# Substitutions in a nanobody against a salmonid cadherin domain-containing protein

Our target is a cadherin domain-containing protein from Salmoninae, possibly a single domain of it.

Target sequence: MEGSLLLLCLVSLFAGAQSQNQIPSITTSYAQIKEDTPINEFAFQIETFDPDPVPDPLTYMITGPKAIYFNCDANTGRVTIRTPLERDDDDKGVFSIGVVVSDADYTVSKDIQIIVIDANDNQPIFENTPYNVNVEENTALDTVLFQAYAKDVDAGLAAVVKYSIDEASPSNGLNHFAINENNGDVKLIQKLNFTSLSTFYRLKITATDGGGPVYNEPDPLCFCRYSNRLYF

Starting nanobody, numbered sequentially rather than by an antibody scheme: QVQLQESGGGLVQAGGSLRLSCAASGSTSSIFMMGWYRQAPGKEREQVAGIILDEMKKYADSVKGRFTISRDNDTVYLQMNSLKPEDTAVYYCAANLNRYLIRYSEPDYWGQGTQVTVSS

Predicted structure:
């Protein structure tokens, strides 16, 4: 009787320590925005990852001198254009803004890059970047891990976009992952081994427009990370 | 490198109001977040309110609707209305520098504290 009660107290204390609120992370590192994007139009989504099973509500803010170009919805992290963007305003079409995300216990913040794209460039633009995924080492082959999606901003129709994985780091990642050229599904094609191969991969995914002259493709960074069985 | 000095504490009747001030001095240009904490006798110190830059405000549930935090440059204020005897505590100003992660339980700097006593 008493030993069972003592065991329940120890288990409860131990379980309580393991269930503490986890720190949210900001997964957005950059955003590409066409220079002719209208005022009030969507610019980018602040993407976050919270490892808690029932995550706390997040509050969003943008900061810094260049934040005046945007409006940020504090409840959703949806960012829209407030002031027209021009490549010449910032010399090279690249500038930084601060992103702040808060929950009940923590605030995290980092700078992200804004890349202003020439309005005459018809290259597809990736949406919902970066594609950060946690993948279990024993994930079944042919499992779709994530879907890359790029949109032709000039088309009123569904864009015809072709996808490829051009590079991986470490390079053996080209053996483990495949992308469906038509819909952007990235799937596992060879078993992962974090002890003998790698615990992470970075994939360079390219989207090309099928309708015009040969393009130099945009090179957004994609991160594919292993889920470790010791993640807690 | 940052020093914080509270003022505005004192004795007040239940239902009354007080306004606390905290002036930061020293290397203040890197202060990202400021806030107010309190510690009642026999209890642990708790966050009452926080402000990031001068924009994003946060409150403990026990003070929402009664307390208002605000910031003007290197000075943070706490307007305390509808005070209750349960609000009796030493109130501390706190500050955090700009960095990737801020833990609300571990501010970078503390003030010396100011006593607030609410009589019934």
């Amino acid at each position: 009787m008493e030993g069972s009660l003592l065991l329940l107290c120890l288990v409860s204390l131990f379980a309580g320590a393991q269930s503490q609120n986890q720190i949210p992370s900001i997964t957005t590192s950059y955003a590409q925005i066409k220079e002719d994007t209208p005022i009030n139009e969507f610019a980018f989504q602040i993407e976050t990852f919270d490892p808690d099973p029932v995550p706390d509500p997040l509050t969003y803010m943008i900061t810094g001198p260049k934040a005046i170009y945007f409006n940020c919805d504090a409840n959703t992290g949806r960012v829209t254009i407030r002031t027209p963007l021009e490549r010449d305003d910032d010399d090279k079409g690249v500038f930084s803004i601060g992103v702040v995300v808060s929950d009940a216990d923590y605030t995290v913040s980092k700078d992200i890059q804004i890349i202003v794209i020439d309005a005459n460039d018809n290259q597809p633009i990736f949406e919902n970047t970066p594609y950060n995924v946690n993948v279990e080492e024993n994930t079944a082959l042919d499992t779709v891990l994530f879907q890359a999606y790029a949109k032709d901003v000039d088309a009123g129709l569904a864009a015809v976009v072709k996808y490829s994985i051009d590079e991986a780091s470490p390079s053996n990642g080209l053996n483990h992952f495949a992308i469906n050229e038509n819909n952007g599904d990235v799937k596992l094609i060879q078993k992962l081994n974090f002890t003998s191969l790698s615990t992470f991969y970075r994939l360079k995914i390219t989207a090309t427009d099928g309708g015009g002259p040969v393009y130099n493709e945009p090179d957004p960074l994609c991160f594919c990370r292993y889920s470790n069985r010791l993640y807690f | 490198q940052v020093q914080l000095q509270e003022s505005g504490g004192g004795l007040v009747q239940a239902g009354g109001s007080l306004r606390l001030s905290c002036a930061a001095s020293g290397s203040t240009s890197s202060i990202f977040m400021m806030g107010w904490y309190r510690q009642a006798p026999g209890k642990e110190r708790e966050q009452v309110a926080g402000i990031i830059l001068d924009e994003m405000k946060k409150y403990a549930d026990s003070v929402k609707g009664r307390f208002t935090i605000s910031r003007d440059n290197d000075t943070v204020y706490l307007q305390m209305n509808s005070l209750k005897p349960e609000d009796t505590a030493v109130y501390y100003c706190a500050a955090n520098l700009n960095r990737y992660l801020i833990r609300y339980s571990e501010p970078d700097y503390w003030g010396q504290g100011t006593q607030v006593t609410v009589s019934s």

Every structure and binding effect here is predicted by computation; none is measured.

## Phe32 to Leu, Tyr100 to Gln, Tyr104 to Phe

This variant ranks far lower than its parent, the starting nanobody. In the parent, Phe32 rests against target Val100, while the CDR3 residues Tyr100 and Tyr104 form backbone hydrogen bonds with target Ser109 and Asp105. The variant cannot be placed reliably, so we cannot single out a cause.

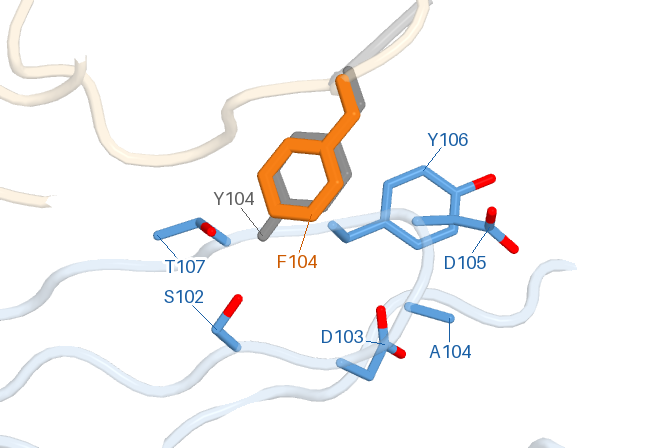
Binder Tyr104 to Phe near target Asp105 and Tyr106, with the old side chain gray, the new orange and target residues blue. In every panel, a dashed line is a polar contact in that particular model; the text goes by what most predictions agree on, which may be fewer bonds.

## Phe32 to Met, Leu53 to Asn, Tyr104 to Arg

The modelled interface deteriorates sharply. The parent's Leu53 lies against target Thr63, and its Tyr104 covers target Ala104 through Tyr106. With no dependable model of the variant complex, what replaces those contacts is unknown.

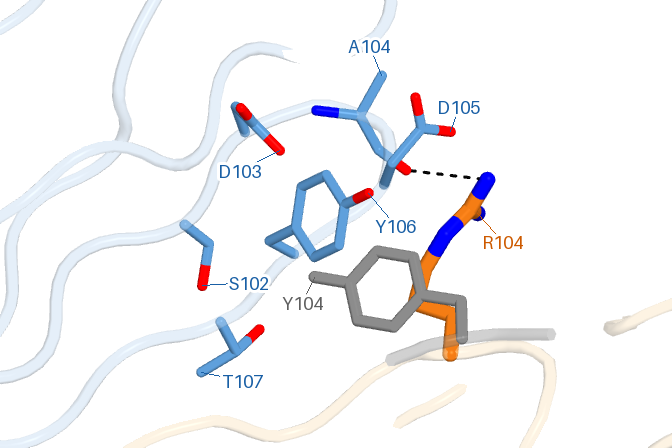
Binder Tyr104 to Arg beside target Ala104, Asp105 and Tyr106.

## Ile102 to Val

Valine scores far below the parent. Binder Ile102 pairs its backbone with target Thr107, which valine could also do, yet the binding arrangement becomes uncertain. The contacts do not explain this.

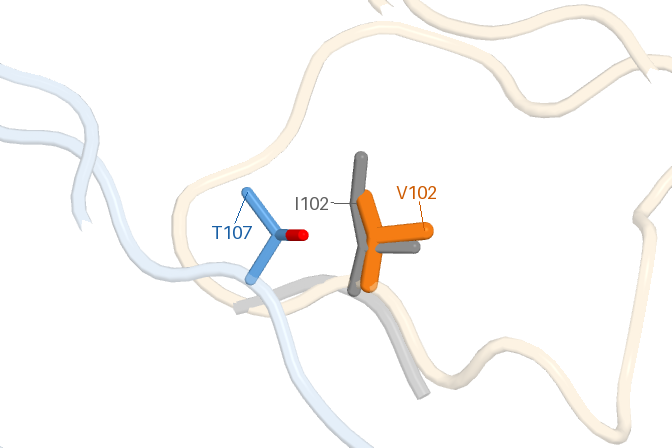
Binder Ile102 to Val opposite target Thr107.

## Lys58 to Asn, Arg103 to Ser

This pair is predicted to weaken binding greatly. The parent's Lys58 hydrogen-bonds to the backbone of target Ala104, and its Arg103 leans on target Tyr106. Both substitutions sacrifice reach and positive charge, which may matter, but no trustworthy placement emerges to check.

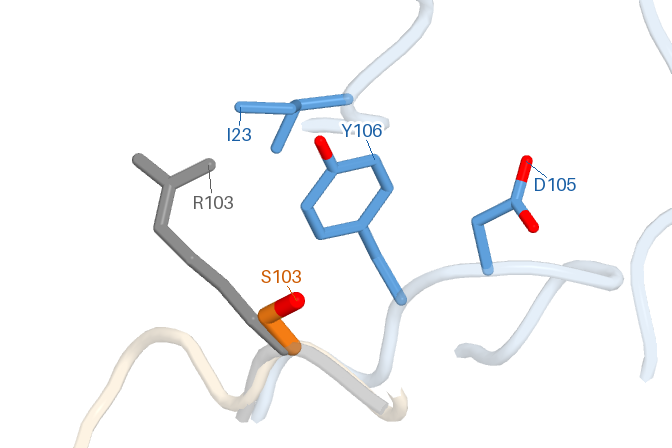
Binder Arg103 to Ser near target Ile23, Asp105 and Tyr106.

## Tyr104 to Val

With valine, the modelled interface improves. It keeps the backbone bond and packing with target Asp105, while giving up tyrosine's contacts with target Ala104, Tyr106 and Thr107. Meanwhile, binder Lys58 leaves target Ala104 and hydrogen-bonds to target Ser102 and the Asp103 backbone, which may account for the gain. This variant becomes the parent.

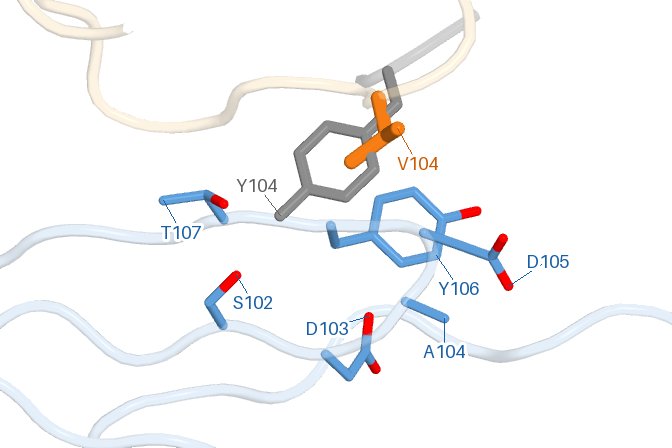
Binder Tyr104 to Val along target Ser102 through Thr107.

## Leu101 to Phe

Phenylalanine ranks much lower. Like leucine, it touches target Ile23 and Tyr106, and binder Arg103 even gains a hydrogen bond to that tyrosine. Nothing in these contacts accounts for the drop. Leucine stays.

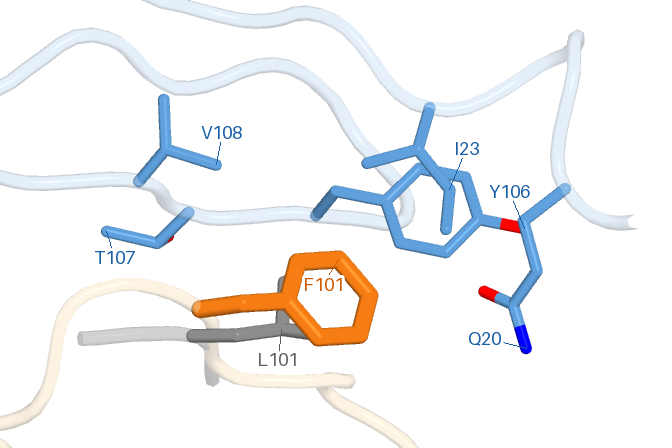
Binder Leu101 to Phe beside target Ile23 and Tyr106.

## Phe32 to Trp, Glu55 to Gln, Val104 to His

Together, these substitutions are predicted to strengthen binding. Binder His104 retains the backbone bond to target Asp105, spreads across target Ala104 through Tyr106, and adds hydrogen bonds to target Thr107 and the Ala104 backbone. A compact polar ring plausibly suits this loop, since it can both pack and hydrogen-bond.

Binder Trp32, like phenylalanine in the parent, only grazes the target. Binder Gln55 stays against target Met61, and binder Met56 now reaches target Val100. We cannot divide the credit, and all three substitutions carry forward.

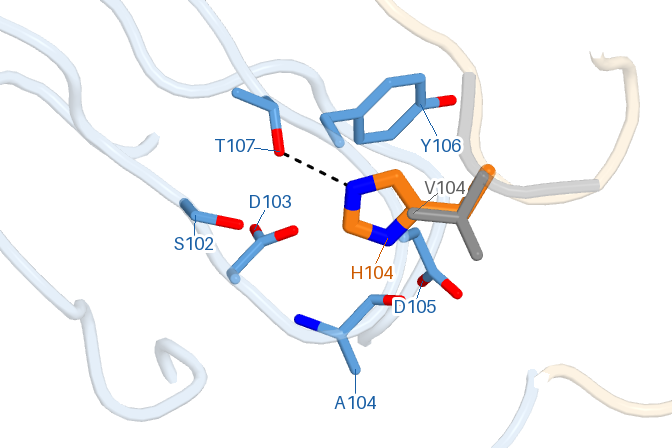
Binder Val104 to His beside target Ala104 through Thr107.

## Gln55 to Glu, Ile102 to Val, His104 to Tyr

The variant scores far below the new parent. The substituted residues face target Met61, Thr107 and the loop around Asp105, but the new complex is too uncertain to read. Two substitutions restore starting residues and the third fares badly alone in the starting nanobody; any could contribute.

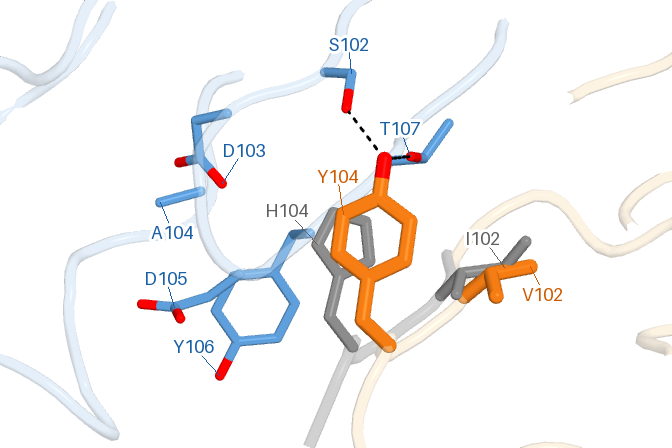
Binder His104 to Tyr and Ile102 to Val near target Asp105 and Thr107.

## Arg99 to Ile, Leu101 to Asn

Here the modelled interface deteriorates badly. The parent's Arg99 forms a salt bridge with target Asp111 and a backbone hydrogen bond to target Ser109; isoleucine merely brushes that serine. Binder Asn101 loses leucine's contact with target Ile23. Removing a charge pair and a hydrophobic contact together probably explains the loss.

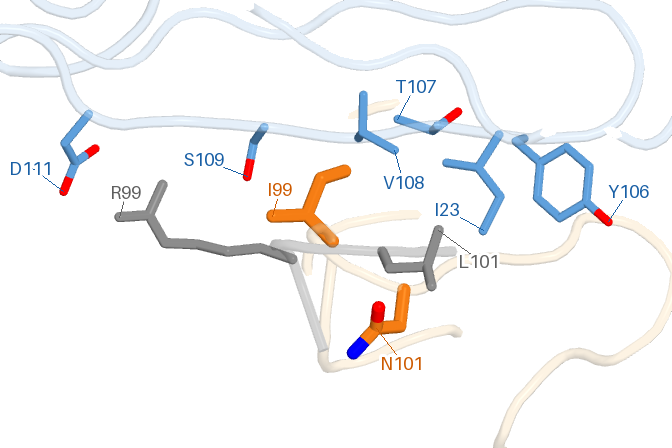
Binder Arg99 to Ile and Leu101 to Asn near target Ile23, Ser109 and Asp111.

## Met56 to Leu, Ile102 to Phe

This combination ranks lower. Binder Met56 spans target Thr59, Tyr60, Met61 and Val100, whereas the shorter, branched leucine keeps only target Met61. Binder Phe102 preserves the backbone bond to target Thr107. Lost packing is a likely cause, though neither substitution is isolated.

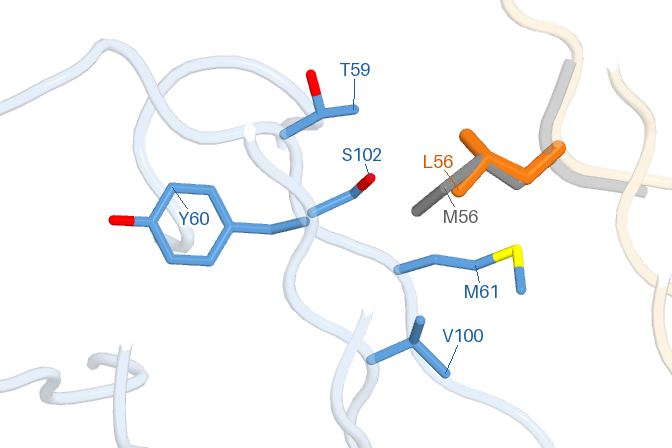
Binder Met56 to Leu near target Thr59, Tyr60, Met61 and Val100.

## Ile102 to Met

Methionine is predicted to weaken binding. It keeps the backbone bond to target Thr107 and adds packing there. Elsewhere, however, binder Arg99 loses its salt bridge, binder Lys58 its bond to target Asp103, and binder Met56 its contact with target Val100. Extra packing, including by binder Trp32 and Leu101, apparently fails to compensate.

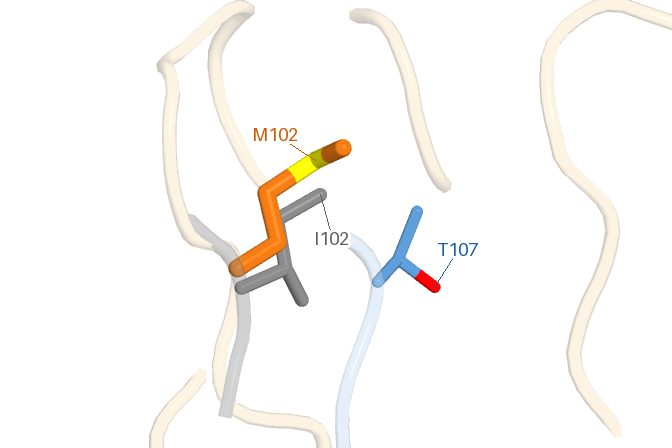
Binder Ile102 to Met opposite target Thr107.

## Ile52 to Leu, Lys58 to Asn, His104 to Tyr

These three leave the variant ranking far lower. In the parent, Ile52 touches target Met61, while binder Lys58 and His104 supply hydrogen bonds along target Ser102 through Thr107. That network may be disrupted, but we have no reliable structure to inspect.

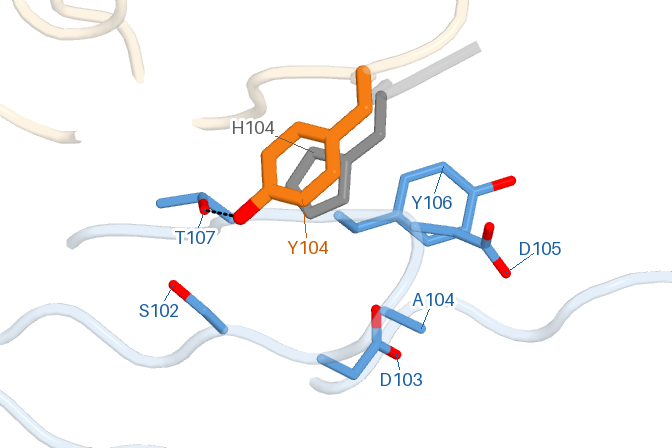
Binder His104 to Tyr along target Ser102 through Thr107.

## His104 to Ala

Alanine scores below the parent. The backbone bond and packing with target Asp105 survive, but histidine's contacts with target Ala104, Tyr106 and Thr107 disappear. This suggests that histidine's side chain contributes. Coverage alone cannot be the rule, though, because valine outranks tyrosine in the starting nanobody.

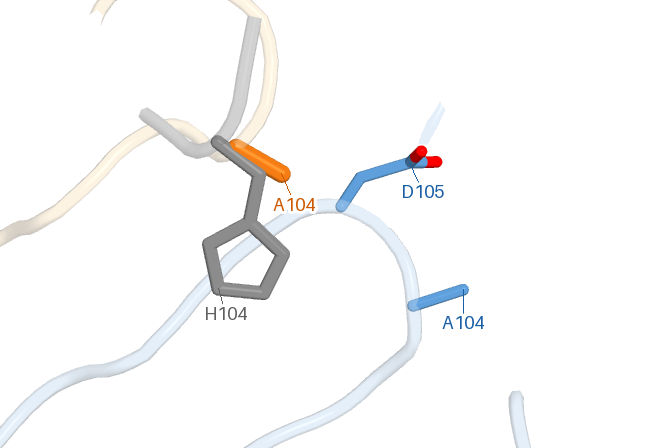
Binder His104 to Ala near target Ala104 and Asp105, with the old binder laid onto the new pose.

## Lys58 to Arg, Ile102 to Val

This variant ranks higher and becomes the parent. Binder Arg58 keeps the hydrogen bond to the target's Asp103 backbone and trades the bond to target Ser102 for packing against both residues. Binder Val102 maintains backbone pairing with target Thr107, and binder Trp32 settles against target Val100.

Arginine's broad, flat end may fit this spot, but the gain belongs to the pair. Recall that the same valine fares very poorly in the starting nanobody: its effect seems to depend on the surrounding sequence.

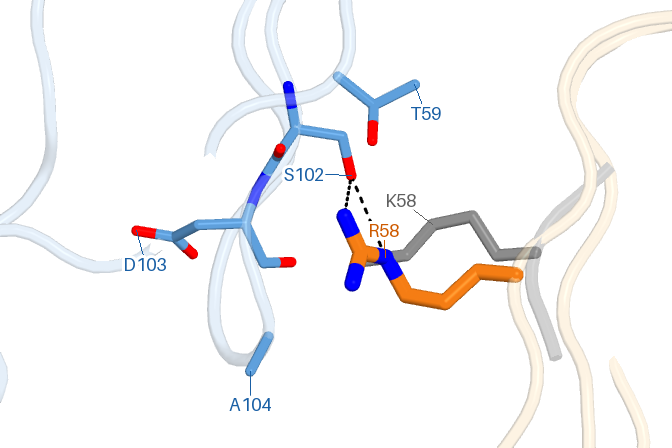
Binder Lys58 to Arg beside target Ser102 and Asp103.

## His104 to Pro

Proline is predicted to weaken binding severely. It loses histidine's hydrogen bonds and scarcely reaches target Asp105, while binder Arg58 loses packing with target Asp103. Proline constrains the backbone and lacks an amide hydrogen, which may explain why it costs more than alanine, where backbone pairing survives. Histidine stays.

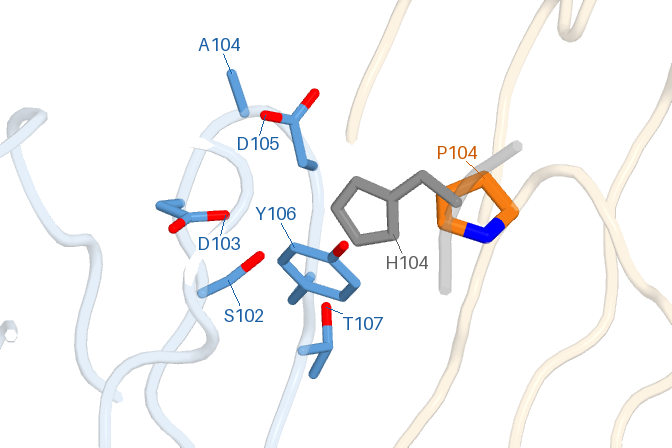
Binder His104 to Pro near target Asp103 through Tyr106.

## The final design and what this target wants

The best design carries Phe32 to Trp, Glu55 to Gln, Lys58 to Arg, Ile102 to Val and Tyr104 to His. It ranks far higher than the start, with a confidently predicted interface.

Final sequence: QVQLQESGGGLVQAGGSLRLSCAASGSTSSIWMMGWYRQAPGKEREQVAGIILDQMKRYADSVKGRFTISRDNDTVYLQMNSLKPEDTAVYYCAANLNRYLVRHSEPDYWGQGTQVTVSS

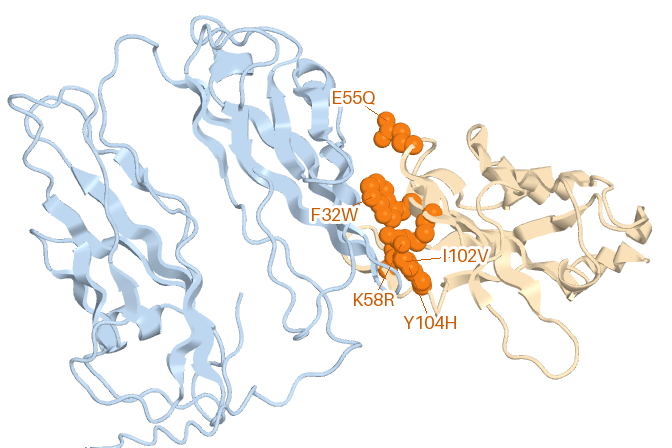
The final complex, with the target pale blue, the binder pale orange and side chains that differ from the start as orange spheres.

The predictions favor a CDR3 that pairs backbone to backbone, through binder positions 100, 102 and 104, with target Ser109, Thr107 and Asp105. Around that pairing, they favor a positive Arg99 facing target Asp111, an aliphatic Leu101 against target Ile23, a long Arg103 against target Tyr106, and histidine's polar ring at 104.

In CDR2, they favor a long, flexible Met56 across target Thr59 through Met61, with binder Ile52 and Gln55 alongside. Binder Arg58 at target Ser102 and Asp103 is favored together with Val102 in CDR3, while the binder's aromatic Trp32 covers target Val100.

On the binder, the predictions argue against proline or alanine at 104, phenylalanine at 101 and methionine at 102. Less certainly, since these come only in combinations, they disfavor shortening Met56, placing asparagine at 58 or 101, and removing the charge at 99.